Researcher: The target is an antibiotic biosynthesis monooxygenase from Actinomycetes, possibly just one domain of it, and the binder is a 64-residue minibinder.

Target sequence: MICASKEEAEIVERHLPRHIELTRAEPGCLHFEVLPTPGGRVWTVEERFVDGAAFGAHQRRVEHSEWGQVTAGIERSYTVEKSARFEGAR

Starting binder: QKRIILQRFDVRDSSGKYVRFELLADSDDPRRYILRVRRPDGTIEELEVESFAEAWDLIEEFLQ

This is the structural model for those sequences.
């Protein structure tokens, strides 16, 4: 996860604990680790799934989750030079 | 400061071996991502993607 602003980083920090908790509770999730990097705007994610069905189930849950909703705009603003504008909902 | 590994997925295939998927951000073009697929036999495939959603669809296709 790469944030373009401190405001986006705060949104990630607010929602990340529940996202981690829900992901680790998925039956097929064998490993889920989220690590901040220096600077406080980038997180790296390492995951392990028991099979492809477990990966797909994770993606469906995330897509419809609060985490998926709040982070969609953050991905769009990733381009630093274009981060001054947020597009509408996506 | 070239490519940053944003996410790494290890997913077990039907043979019991892990396929490794890595989603990389290119620091020179932050709107472009690379999906790297590392198969158990050592082969590596890199695909350019424009979004996380595109990457996830490709991963599911590889795992079918």
């Amino acid at each position: 996860m790469i944030c373009a602003s401190k405001e986006e980083a705060e949104i990630v920090e607010r929602h990340l604990p529940r996202h981690i908790e829900l992901t680790r509770a998925e039956p097929g999730c064998l490993h889920f680790e989220v690590l901040p990097t220096p600077g406080g705007r980038v997180w790296t994610v390492e995951e392990r799934f028991v099979d492809g069905a477990a990966f797909g189930a994770h993606q469906r849950r995330v897509e419809h989750s609060e985490w998926g909703q709040v982070t969609a705009g953050i991905e769009r603003s990733y381009t630093v030079e274009k981060s001054a504008r947020f597009e509408g909902a996506r | 400061q070239k490519r940053i590994i944003l996410q790494r997925f290890d997913v077990r295939d039907s043979s019991g071996k892990y396929v490794r998927f890595e989603l990389l951000a290119d620091s020179d073009d932050p709107r472009r991502y690379i999906l790297r697929v590392r198969r158990p036999d050592g082969t590596i495939e890199e695909l350019e993607v424009e979004s996380f959603a595109e990457a996830w669809d490709l991963i599911e296709e590889f795992l079918q």

Where does the binder sit?

Modeller: Its first strand pairs with the target's strand along Val45, Glu47 and Phe49, extending the sheet. Its helix lies against the target's helical residues Gly52, Phe55, Gln59 and Glu75. All structures and binding outcomes here come from computation, and none is a measurement.

Researcher: What does Arg12Pro do in the binder's first strand?

Modeller: It scores below the starting design. Arg12 makes a backbone hydrogen bond with target Phe49, whereas the proline design has no reliable predicted pose. Proline restricts the backbone and lacks an amide hydrogen, but without a pose the cause stays uncertain.

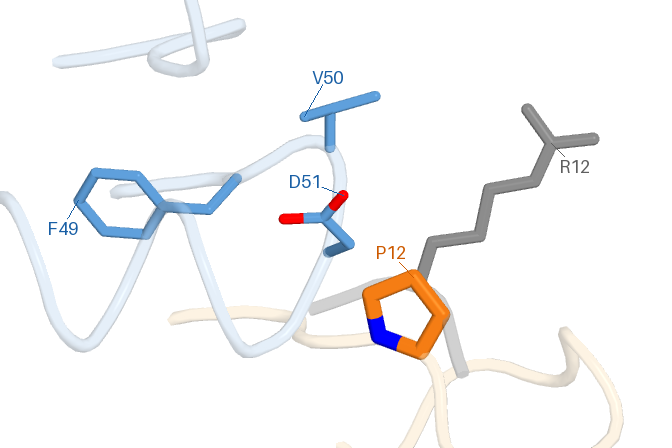
Arg12Pro near target Phe49, Val50 and Asp51, with the old side chain gray, the new one orange and target residues blue. In every panel, a dashed line is a polar contact in that particular model; the text follows the consensus of the predictions, so the two can differ.

Researcher: And Val11Gln, next door?

Modeller: That change is predicted to weaken binding greatly. Val11 rests against target Phe49, Asp51 and Phe55, and with glutamine the binder cannot be placed confidently. A long polar side chain probably suits this largely aromatic patch poorly.

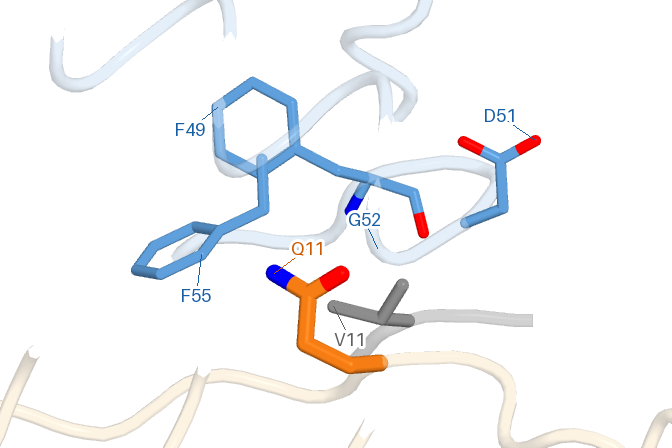
Val11Gln with target Phe49, Asp51, Gly52 and Phe55.

Researcher: What about the shorter amide, Val11Asn?

Modeller: It also scores far below the start, again with no trustworthy pose to replace valine's contacts. Since both amides fare badly, length alone is an unlikely cause. The position seems to favor valine's nonpolar, strand-friendly side chain.

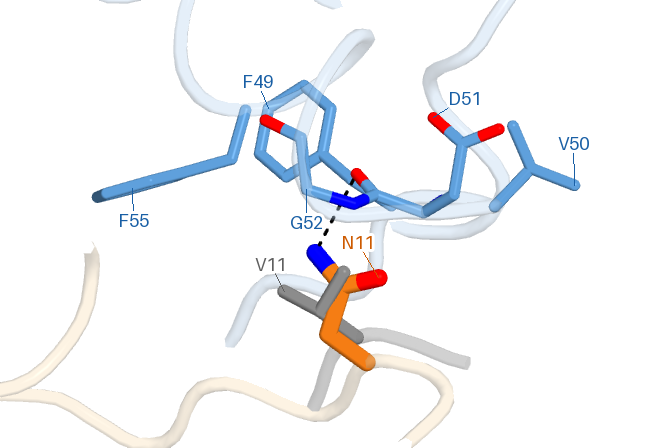
Val11Asn with target Phe49, Val50, Asp51, Gly52 and Phe55.

Researcher: How does Arg31Gln fare, in a binder loop?

Modeller: Predicted binding is about unchanged, so Arg31 stays. Arginine touches target Thr79, while glutamine finds no lasting partner. Elsewhere, binder Leu6 gains contact with target Tyr78, and binder Phe52 loses its backbone hydrogen bond to target Glu75. The loop contact looks dispensable.

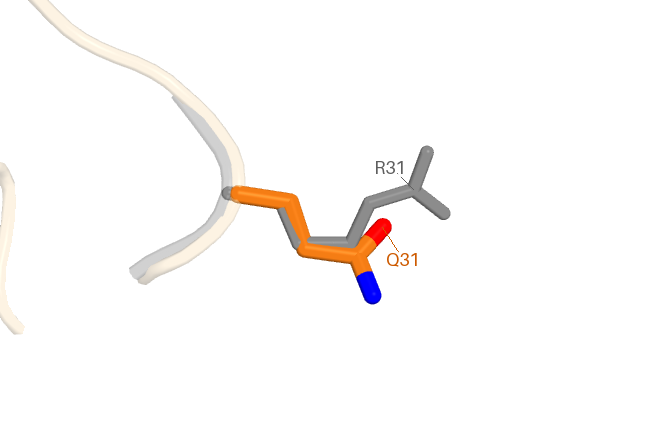
Arg31Gln, with the old binder overlaid on the new pose and no target residue near enough to draw.

Researcher: What happens with Phe52Val in the binder's helix?

Modeller: The design scores below the start. Valine still touches target Glu75, but the backbone hydrogen bond to that residue disappears. Valine offers less surface than phenylalanine and is less comfortable in a helix, and either could contribute.

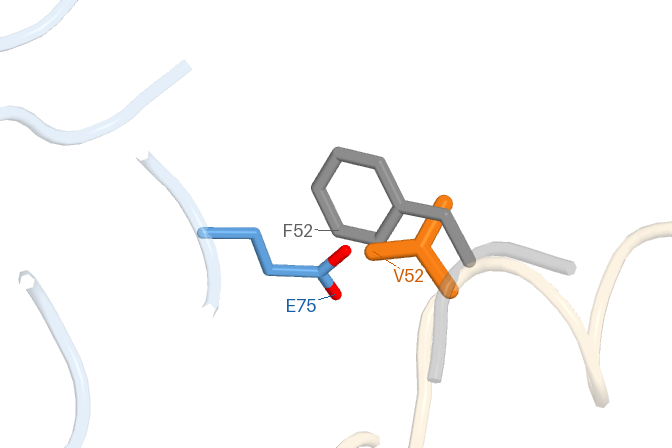
Phe52Val beside target Glu75.

Researcher: And Leu6Val, back in the first strand?

Modeller: It is predicted to weaken binding. Leu6 lies against target Ile2 and shares a backbone hydrogen bond with target Val45, whereas valine only grazes the target's Met1 and Val45. Binder Arg12 picks up target Val50, but binder Phe52 loses its hydrogen bond to target Glu75. Leucine's extra reach appears useful.

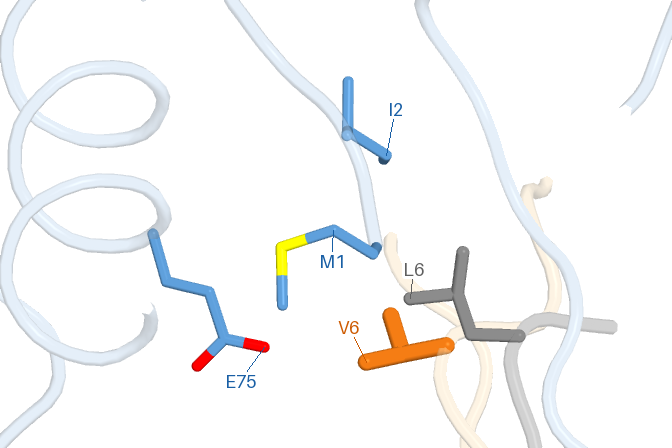
Leu6Val with target Met1, Ile2 and Glu75.

Researcher: What comes of Ser51Phe, in the loop before the helix?

Modeller: This one scores below the starting design. Serine brushes target Glu75, and the ring makes no consistent target contact. Binder Phe52 loses its hydrogen bond to target Glu75, and binder Glu60 its salt bridge with target Arg60, suggesting that the change shifts the helix.

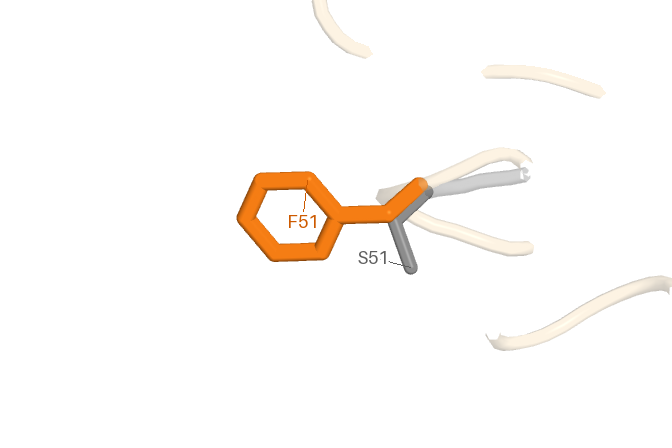
Ser51Phe, with the old binder superimposed on the new pose and no target residue within drawing range.

Researcher: How about Tyr18Trp, in the binder's second strand?

Modeller: It is predicted to strengthen binding and becomes the best design so far. Tyrosine contacts only target Arg48, while tryptophan also reaches target Leu30 and Phe49. Binder Arg12 trades its backbone hydrogen bond with target Phe49 for contact with Val50, and binder Leu63 leaves target Phe55. The broader ring's nonpolar coverage plausibly outweighs those losses.

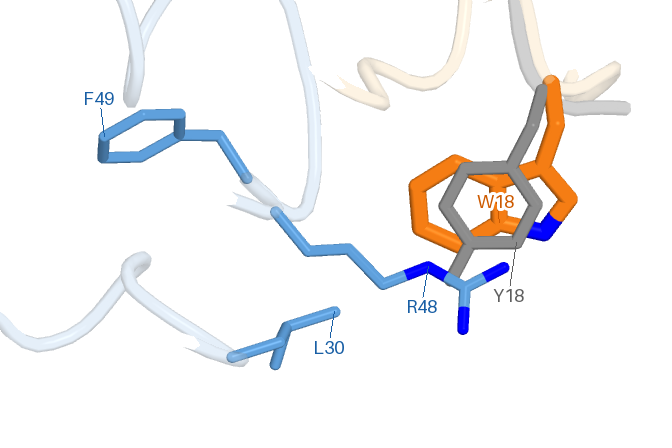
Tyr18Trp with target Leu30, Arg48 and Phe49.

Researcher: With Trp18 carried forward, what does Arg12Pro do?

Modeller: It scores far below the best design so far. Proline keeps arginine's contact with target Val50 and adds Asp51, but binder Val11 loses target Phe55 and binder Trp18 loses target Phe49. Position 12 already lacks its backbone hydrogen bond here, so disturbed packing nearby is the likelier cause.

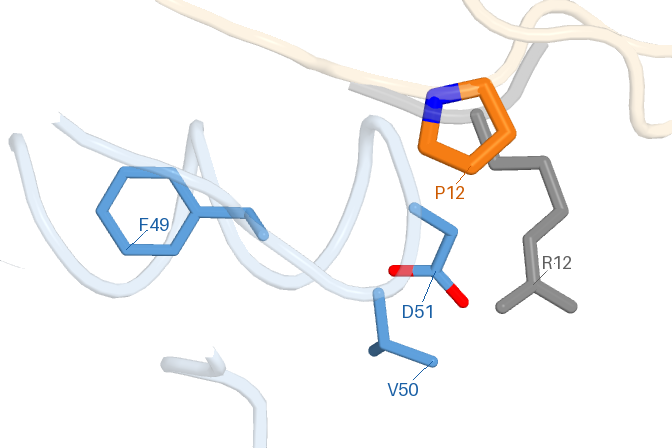
Arg12Pro in the Trp18 design, with target Phe49, Val50 and Asp51.

Researcher: And Ile5Phe, early in the first strand?

Modeller: The design scores above the best so far, and Phe5 is kept alongside Trp18. Isoleucine hardly reaches target Thr44, while phenylalanine settles against it. The larger ring probably covers more of the threonine, adding packing at this end of the paired strands.

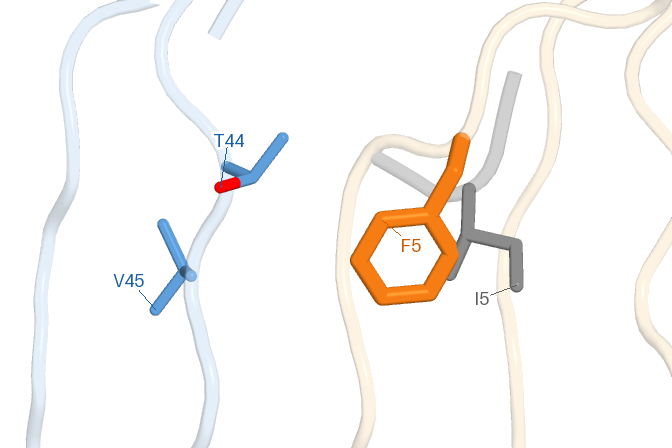
Ile5Phe with target Thr44 and Val45.

Researcher: What does Phe52Val do in this background?

Modeller: It is again predicted to weaken binding. This time valine keeps both the packing and the backbone hydrogen bond with target Glu75. Binder Leu63 regains target Phe55, while binder Pro30 loses target Ser83. That hydrogen bond therefore cannot explain both results, whereas side-chain size or helix preference could.

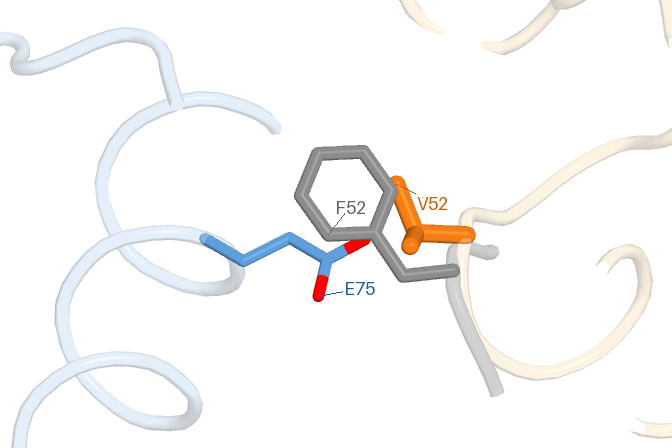
Phe52Val in the design carrying Phe5 and Trp18, beside target Glu75.

Researcher: How does Phe9Ile fare, midway along the first strand?

Modeller: It scores above the best design so far and is carried forward. Both side chains lie against target Glu47 and Phe55, so the contacts do not explain the gain. Isoleucine's compact, branched shape suits strands and may fit this space more easily.

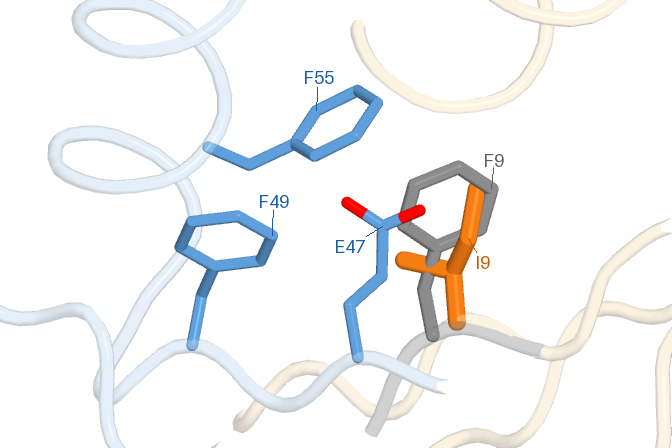
Phe9Ile with target Glu47, Phe49 and Phe55.

Researcher: What about Ala25Leu in the second strand?

Modeller: It scores about level, and Ala25 remains. Alanine skims target Ile2, and leucine adds only glancing contact with target Tyr78 and Lys82. The extra bulk apparently buries too little to matter.

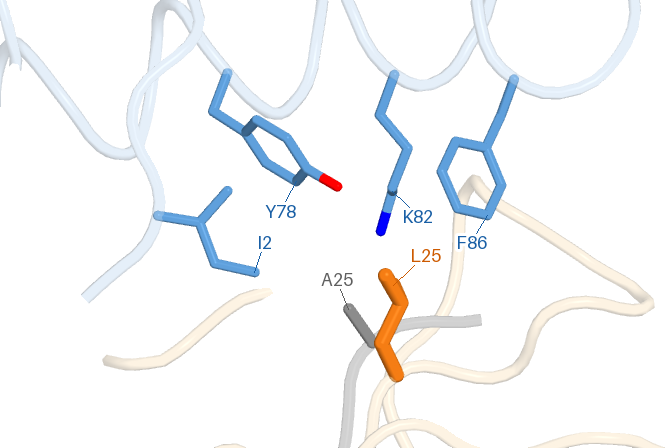
Ala25Leu with target Ile2, Tyr78, Lys82 and Phe86.

Researcher: And Arg12Pro, with Phe5, Ile9 and Trp18 in place?

Modeller: Here predicted binding hardly moves, and arginine stays. Arg12 has its backbone hydrogen bond with target Phe49 back in this design. Proline gives that up, keeps target Val50 and adds Asp51. Binder Trp18 loses target Phe49, while binder Glu60 gains target Gln59. Binder Val11 holds on to target Phe55 this time, which may explain the tolerance. Proline's cost seems to depend on the surrounding sequence.

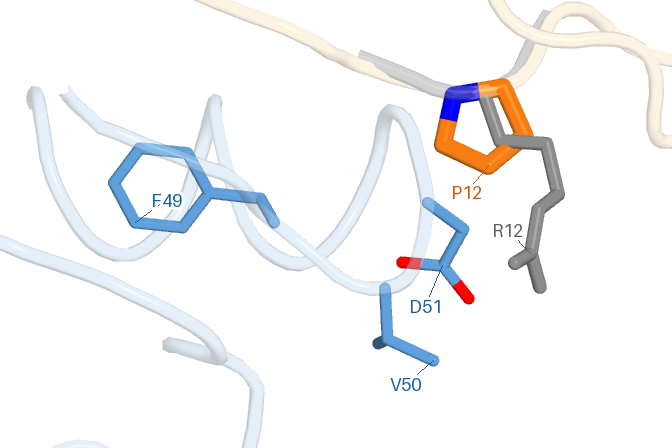
Arg12Pro in the design carrying Phe5, Ile9 and Trp18, with target Phe49, Val50 and Asp51.

Researcher: What does Gln7Arg do in the first strand?

Modeller: The design scores much the same, so Gln7 is retained. Both residues contact target Val45, and glutamine's hydrogen bond to target Glu47 becomes a salt bridge. Pairing charges also means stripping water from them, which may cancel the benefit.

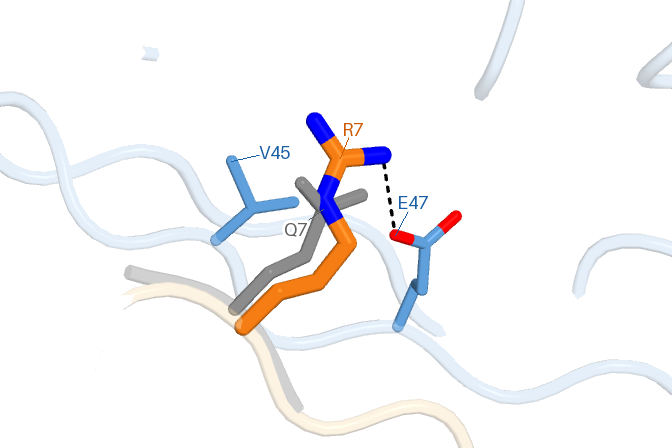
Gln7Arg with target Val45 and Glu47.

Researcher: And Ile9Tyr?

Modeller: That is predicted to weaken binding, although tyrosine touches the same target residues, Glu47 and Phe55. With both phenylalanine and tyrosine scoring below isoleucine, I infer that a smaller aliphatic side chain fits better than a ring.

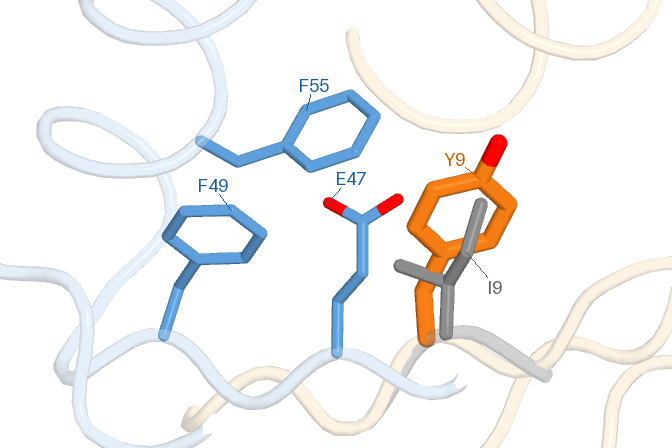
Ile9Tyr with target Glu47, Phe49 and Phe55.

Researcher: What is the effect of Leu6Glu?

Modeller: It scores below the best design so far. Glutamate preserves the backbone hydrogen bond with target Val45 but loses the packing on target Ile2, while binder Ile9 gains target Phe49. Valine loses Ile2 too, so that nonpolar contact is probably what leucine contributes.

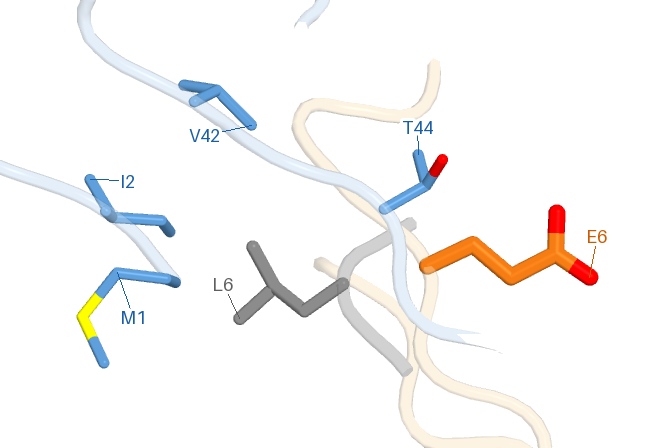
Leu6Glu with target Met1, Ile2, Val42 and Thr44.

Researcher: How about Pro30Leu, in a binder loop?

Modeller: Predicted binding stays about the same, and Pro30 is kept. Leucine maintains proline's contact with target Lys82 and adds Phe86, and binder Ile9 gains target Phe49. Those additions may be offset by losing proline's rigidity.

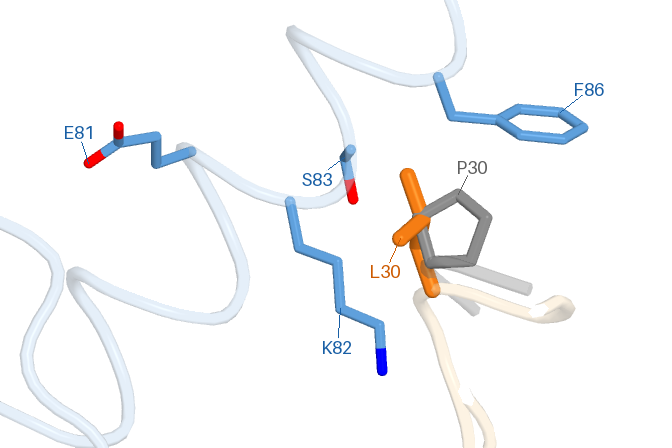
Pro30Leu with target Glu81, Lys82, Ser83 and Phe86.

Researcher: Which design is best overall?

Modeller: The one combining Tyr18Trp, Ile5Phe and Phe9Ile. It scores far above the start, and its interface is predicted with confidence.

Final binder: QKRIFLQRIDVRDSSGKWVRFELLADSDDPRRYILRVRRPDGTIEELEVESFAEAWDLIEEFLQ

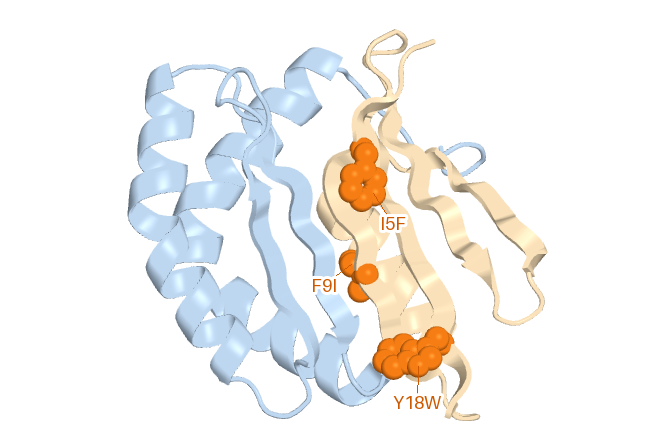
The final complex, with the target pale blue, the binder pale orange and side chains that differ from the start as orange spheres.

Researcher: So what does this target want from a binder?

Modeller: The predictions favor a strand whose backbone pairs with target Val45, Glu47 and Phe49, with nonpolar side chains sized to each spot. That means an aromatic ring at binder position 5 over target Thr44, leucine at 6 reaching target Ile2, compact isoleucine at 9 against target Phe55, and valine at 11 beside target Phe49 and Phe55. From the second strand, a broad tryptophan at 18 covers target Leu30, Arg48 and Phe49. In the helix, phenylalanine is preferred to valine at 52, against target Glu75.

The modelled interface also keeps salt bridges from binder Arg8, Asp10 and Glu60 to target Glu46, Arg48 and Arg60, respectively, and packing from binder Trp56, Ile59 and Leu63 along the target's helix. No design changes those positions, so their individual worth is untested.

The predictions argue against amides at binder position 11, a shorter or acidic residue at 6, rings at 9 and a bulky ring at 51. Proline at 12 is at best neutral. Extra bulk at 25 or 30 and an added salt bridge at 7 bring no predicted gain, so the better prospects appear to lie in close nonpolar fit along the paired strands.